# Nanobody variants against a bacterial DUF1902 domain-containing protein

Target, a bacterial DUF1902 domain-containing protein: MAYTVQATWDEEAKVWVAESEDVPGLATEAESPEALLNKLRVLVPELLELNGCLPSNEKSVEVVIRYQREERATVPLAA

Starting nanobody (VHH): EVKLVESGGGLVQPGGSLRLSCAASGFTGRIGIIAWYRQTPGKQRDLVADININVETYYGDSVKGRFTISRDNTKNTVYLQMNSLKPEDTAVYYCTAIYVQGRGHIRVAESWGQGTQVTVSS

The site centres on the target's helical stretch from E34 to N51, where hydrophobic V42, L43, L47 and L50 lie among charged residues such as K39 and E46. Loop residues, including G25, E31 and S32, complete it. In the starting model, the binder's CDR2 meets the early part of the helix, CDR1 the middle, and CDR3 the middle and far end.

All structures and binding outcomes here are computed, not measured. Numbering is sequential along each chain and follows no antibody scheme. Every change is made in the binder, on the running best.

## Trial 1: Y to R at position 58

If Y to R at position 58 is tested, it is expected to come out behind the running best, here the starting design. In CDR2, Y58 hydrogen-bonds to target S32 and rests against E34 and A35. The arginine variant cannot be placed reliably. A flexible, charged chain is probably a poor substitute for the ring, even with an acidic target residue nearby.

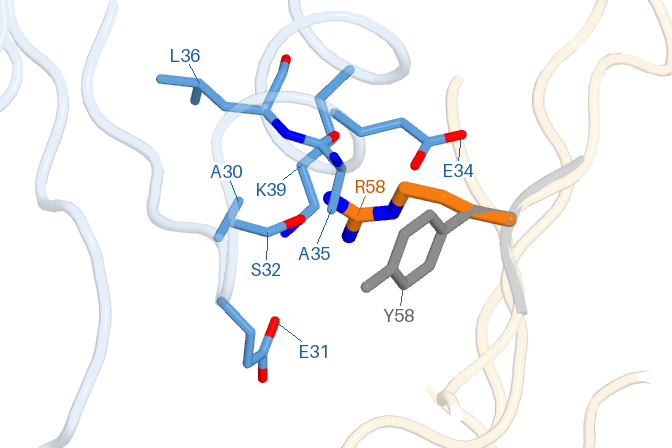
Y to R at position 58, laid onto the earlier pose, with the old side chain gray, the new one orange, and target residues including S32, E34 and A35 blue. Here and below, any dashes link polar atoms that lie close in one sampled model; the text counts only contacts that most of the models share.

## Trial 2: I to V at position 98

Given I to V at position 98, the nanobody is predicted to bind the target better. This CDR3 isoleucine touches target K39 and L43, while valine, one carbon smaller, touches only L43. The lost contact does not itself explain the gain, though hydrophobic bulk may be of little use beside a lysine. V98 is carried forward.

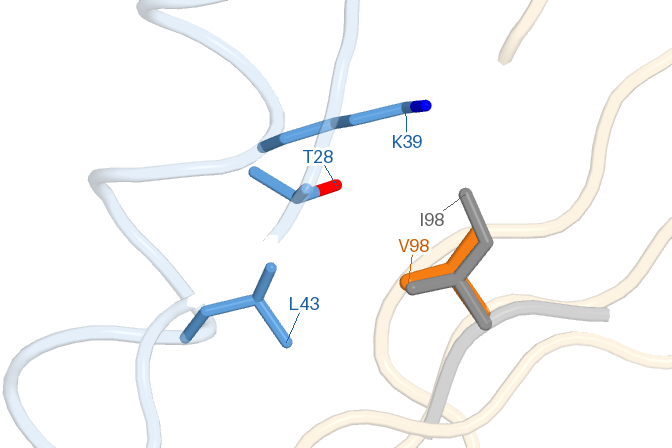
I to V at position 98, with target T28, K39 and L43.

## Trial 3: I to L at position 106, V to P at position 108

The binder is altered by I to L at position 106 and V to P at position 108, and its predicted grip loosens sharply. In CDR3, I106 lies against target L50 and N51. Binder V108 touches target L26, L43 and L47 and makes a backbone-to-backbone hydrogen bond with G25. No dependable pose emerges. Proline, which restricts the backbone and lacks an amide hydrogen, is the likelier cause, but the changes are not separated.

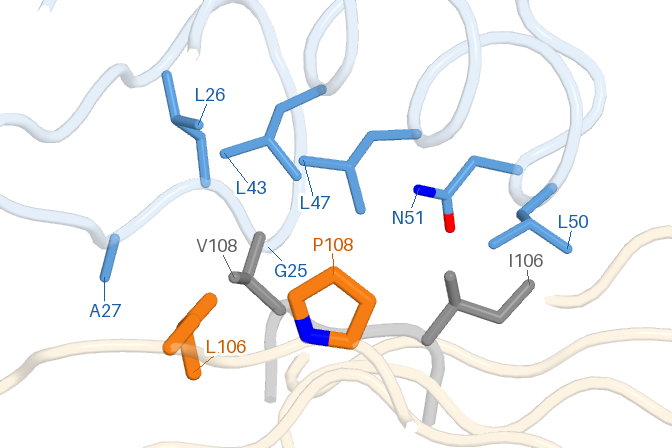
I to L at position 106 and V to P at position 108, with target G25, L47, L50 and N51.

## Trial 4: N to L at position 52, I to P at position 106

With N to L at position 52 and I to P at position 106, modelled binding is far looser than in the running best. N52 in CDR2 hydrogen-bonds to the backbone of target N38 and touches V42. The variant's placement is uncertain. Leucine's side chain cannot make that bond, and proline may distort CDR3 beside target L50 and N51, so either could be responsible.

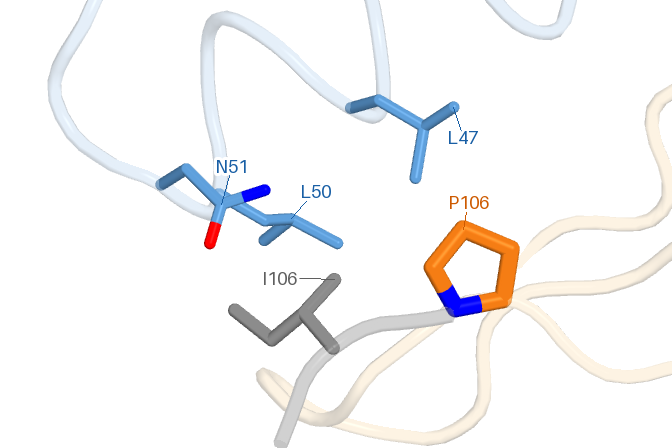
I to P at position 106, laid onto the earlier pose, with target L47, L50 and N51.

## Trial 5: E to Y at position 56

Carrying E to Y at position 56, the nanobody is expected to bind much less readily. In the running best, E56 of CDR2 forms a salt bridge with target R41. Neutral tyrosine cannot supply the opposing charge, which may be why the modelled complex is no longer convincing.

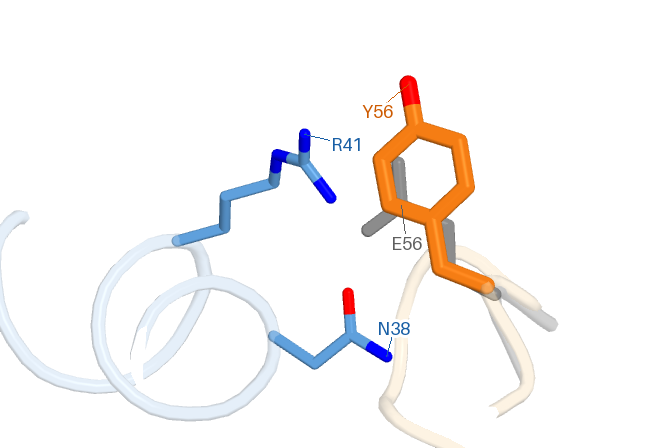
E to Y at position 56, laid onto the earlier pose, with target N38 and R41.

## Trial 6: I to R at position 33, R to E at position 107

All told, the variant with I to R at position 33 and R to E at position 107 is predicted to bind far more weakly. I33 in CDR1 sits against target K39 and L43, whereas R107 in CDR3 only grazes target G25 and L47. The new contacts cannot be read with confidence. An arginine beside a lysine and a leucine seems a poor match, although the charge reversal may also contribute.

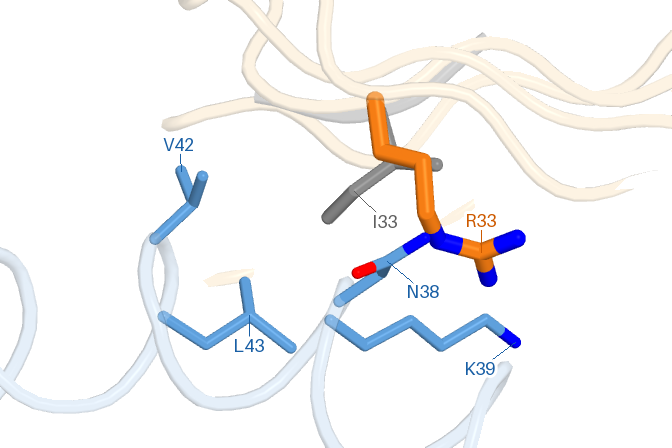
I to R at position 33, laid onto the earlier pose, with target K39, V42 and L43.

## Trial 7: I to H at position 106, V to Y at position 108

If I to H at position 106 and V to Y at position 108 are tested together, they are expected to fall far behind the running best. The original aliphatic pair covers target L26, L43, L47 and L50, and the variant finds no clear binding position. A more polar histidine and a much larger tyrosine could each disturb the fit against these leucines.

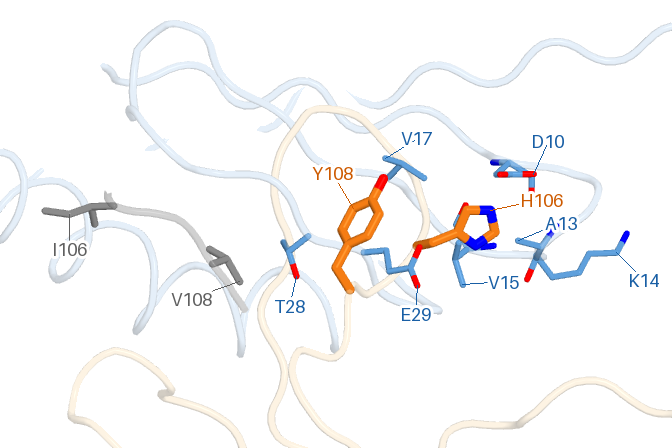
I to H at position 106 and V to Y at position 108, laid onto the earlier pose, with target residues including K14, V15, T28 and E29.

## Trial 8: R to N at position 30, N to S at position 54

Given R to N at position 30 and N to S at position 54, the nanobody is predicted to bind much worse. R30 in CDR1 only brushes target E46 and E49, and N54 in CDR2 scarcely reaches target V42. Such light contacts do not explain so large a loss, and the variant's pose is unreliable. Removing a positive charge near two glutamates is one possible cause.

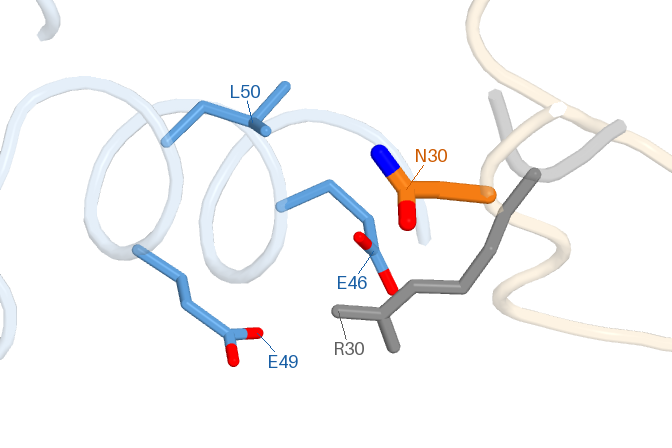
R to N at position 30, with target E46, E49 and L50.

## Trial 9: I to W at position 33

Changing I to W at position 33 loosens the binder's modelled grip. Tryptophan keeps isoleucine's contact with target K39 but loses L43. In CDR2, the hydrogen bonds from the T57 backbone to target N38 and from Y58 to target S32 also disappear. The large ring appears to shift the neighbouring loop's seating on the target.

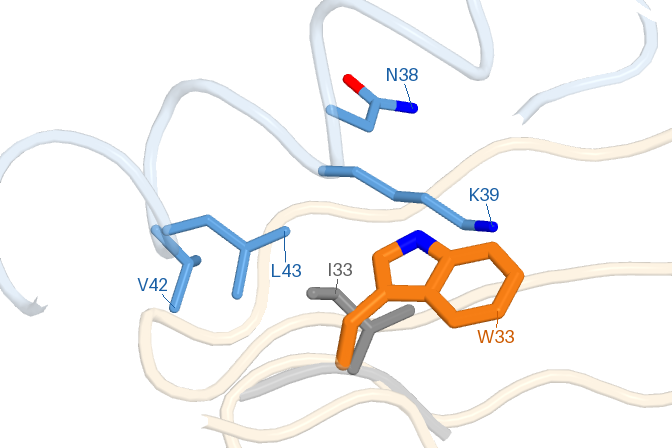
I to W at position 33, with target N38, K39, V42 and L43.

## Trial 10: E to W at position 56

The variant with E to W at position 56 is predicted to be a far looser binder than the running best. It gives up the carboxylate that pairs with target R41 and yields no trustworthy pose. Aromatic rings can stack against arginine, but neither tyrosine nor tryptophan seems able to replace this salt bridge.

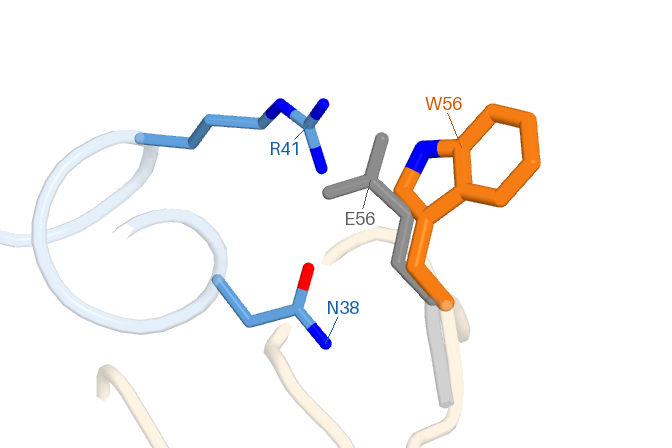
E to W at position 56, laid onto the earlier pose, with target N38 and R41.

## Trial 11: D to I at position 50, N to H at position 52

With D to I at position 50 and N to H at position 52, the nanobody is expected to bind much less readily. D50 in CDR2 makes only glancing contact with target A35 and N38, while binder N52 bonds to the N38 backbone. The resulting arrangement is uncertain. This variant and that of trial 4 both replace N52 and fare badly, suggesting that its small amide matters, but each includes a second change.

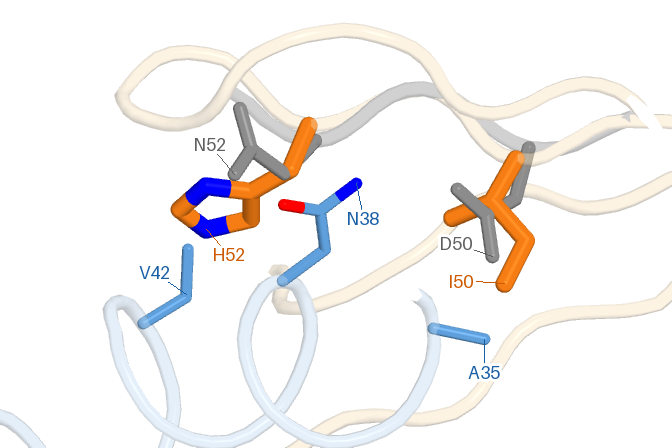
D to I at position 50 and N to H at position 52, laid onto the earlier pose, with target A35, N38 and V42.

## Trial 12: Y to W at position 58

Overall, the variant with Y to W at position 58 is computed to bind more weakly. Tyrosine touches target S32, E34 and A35 and hydrogen-bonds to S32, whereas tryptophan retains only E34. Framework Y37 also stops packing against target E31, and binder T57 loses its backbone bond to target N38. An aromatic ring alone seems insufficient, so tyrosine's size and hydroxyl probably matter.

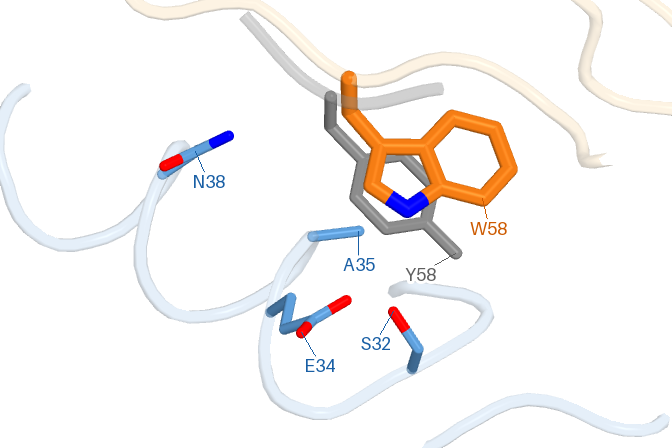
Y to W at position 58, with target S32, E34, A35 and N38.

## Trial 13: V to W at position 100

If V to W at position 100 is tested, it is expected to finish far behind the running best. V100 in CDR3 nestles among target E46, L47 and L50, on adjacent helical turns. With tryptophan the binder has no well-defined placement, plausibly because a space suited to valine cannot hold an indole ring.

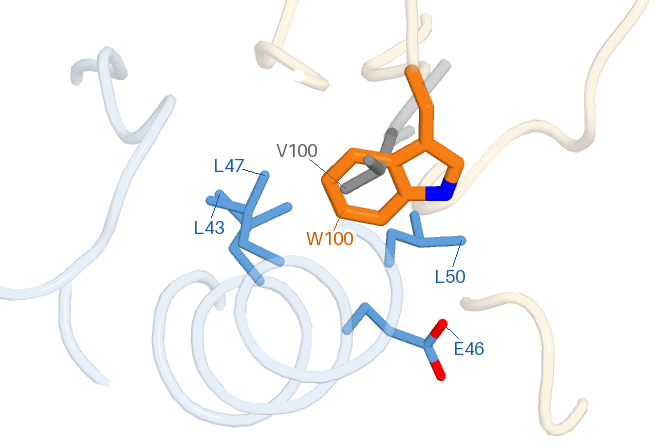
V to W at position 100, with target L43, E46, L47 and L50.

## Trial 14: G to M at position 32

If the nanobody is given G to M at position 32, it is predicted to bind better. This CDR1 glycine hardly reaches target V42, whereas methionine extends across V42, L43 and E46. Binder R30 gains contact with target E46, framework Q44 meets target K14, and framework R45 forms a salt bridge with target E29.

In exchange, binder I33 leaves target L43, and binder N52 and T57 lose their hydrogen bonds to target N38. Covering more of the helix's hydrophobic face seems to help outweigh those losses. M32 joins V98 in the running best.

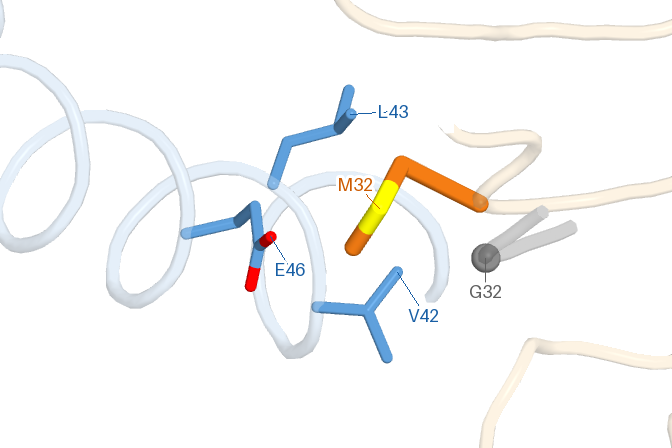
G to M at position 32, with target V42, L43 and E46.

## Trial 15: M to L at position 32, V to E at position 98

The binder is altered by M to L at position 32 and V to E at position 98, and its predicted grip tightens. Leucine keeps target L43 and E46 but gives up V42. Glutamate trades valine's contact with target L43 for a hydrogen bond to T28 and both packing and a salt bridge with K39.

Elsewhere, binder I33 regains target L43 and binder Y58 reaches target N38, while binder R30 and Y37 lose their contacts with target E46 and E31, respectively. The new charge pair is a plausible source of the gain, though it is not tested alone. Both changes are carried forward.

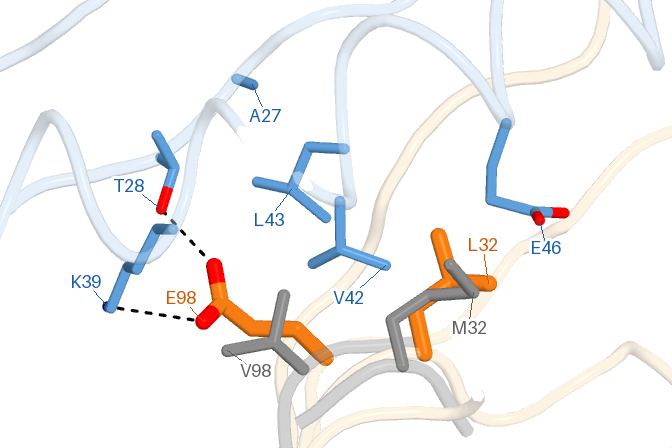
M to L at position 32 and V to E at position 98, with target T28, K39, L43 and E46.

## Trial 16: Y to N at position 58, I to Y at position 106

With Y to N at position 58 and I to Y at position 106, computed binding is far looser than in the running best. There, binder Y58 covers target E34, A35 and N38, while binder I106 touches target L50 and N51 and bonds to N51 through its own backbone. The variant cannot be positioned with confidence. Either the ring lost at 58 or the bulk added at 106 could account for this.

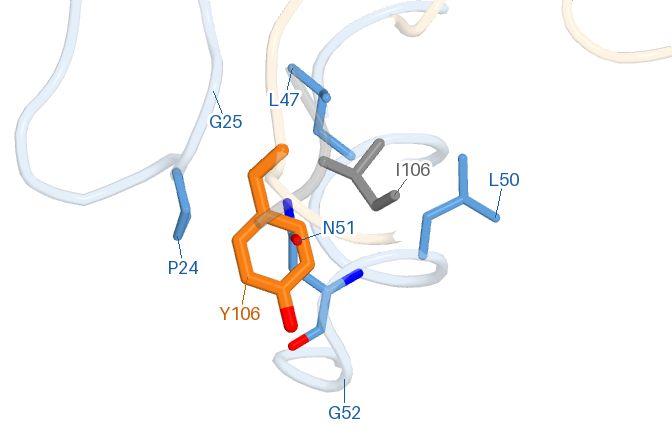
I to Y at position 106, laid onto the earlier pose, with target residues including L47, L50 and N51.

## Trial 17: L to M at position 32, I to Y at position 106

Carrying L to M at position 32 and I to Y at position 106, the nanobody is expected to bind more readily. Methionine recovers target V42 while keeping L43 and E46. Tyrosine preserves isoleucine's contacts with target L50 and N51, including the backbone hydrogen bond.

Binder N52 regains its bond to target N38, binder I53 meets target V42, and framework L47 meets target E31. Binder E110 no longer sits near the like-charged target E29, although binder Q44 and Y58 lose contact with target K14 and N38, respectively. Neither change can take sole credit, and both are kept. Since Y106 is tolerated here, N58 becomes the likelier problem in trial 16.

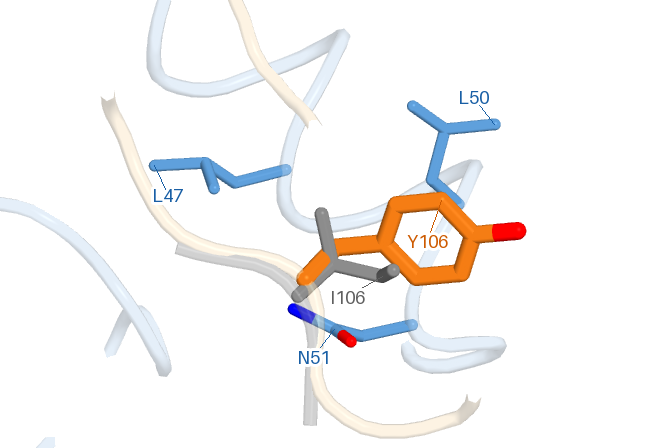
I to Y at position 106, with target L47, L50 and N51.

## Trial 18: V to Y at position 108

All told, the variant with V to Y at position 108 is predicted to bind far more weakly. Tyrosine keeps the backbone bond with target G25 and the contacts with A27 and L43, but exchanges L47 for T28. Binder T57 also loses its backbone bond to target N38. Because the G25 bond survives, the loss probably reflects a poorer side-chain fit, which may also contribute in trial 7.

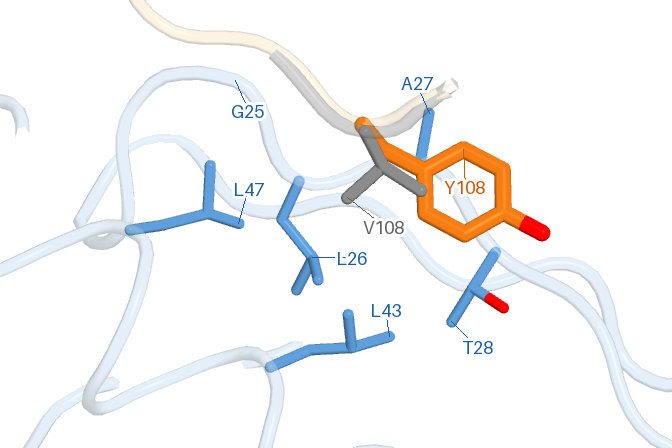
V to Y at position 108, with target G25, A27, T28, L43 and L47.

## The resulting design

The overall best is the design from trial 17: EVKLVESGGGLVQPGGSLRLSCAASGFTGRIMIIAWYRQTPGKQRDLVADININVETYYGDSVKGRFTISRDNTKNTVYLQMNSLKPEDTAVYYCTAEYVQGRGHYRVAESWGQGTQVTVSS

It differs from the start by G to M at position 32, I to E at position 98 and I to Y at position 106. It is predicted to bind far better than the start, and its interface is modelled with confidence.

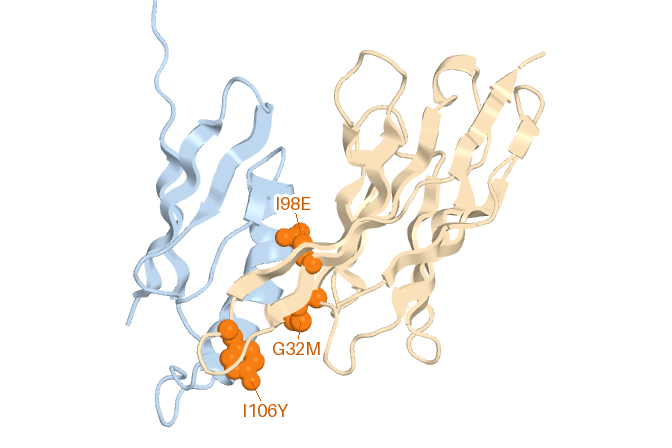
The whole final complex, with the target pale blue, the binder pale orange, and side chains that differ from the start as orange spheres.

## What this target wants from a binder

The predictions favor close hydrophobic cover of target V42, L43, L47 and L50. Flexible methionine at binder position 32 reaches along the helix, while compact, branched I33, V100 and V108 fit against it, with V108 also pairing with the backbone of target G25. Position 106 has room for tyrosine beside target L50 and N51, at least alongside M32.

Around this core, they favor complementary charges: binder E56 against target R41, binder E98 against target K39 and near T28, and binder R30 against target E46 and E49. In CDR2, they favor tyrosine at 58 for target S32, E34 and A35, and asparagine at 52 for the backbone of target N38. Support for R30, N52, E98 and Y106 is less direct, since it comes from paired changes.

The predictions argue against large aromatics at 33, 100 and 108, against trading the charge at 56 for a ring, and against replacing Y58. Proline at 106 or 108 and arginine at 33 also look best avoided, though each appears only alongside another change.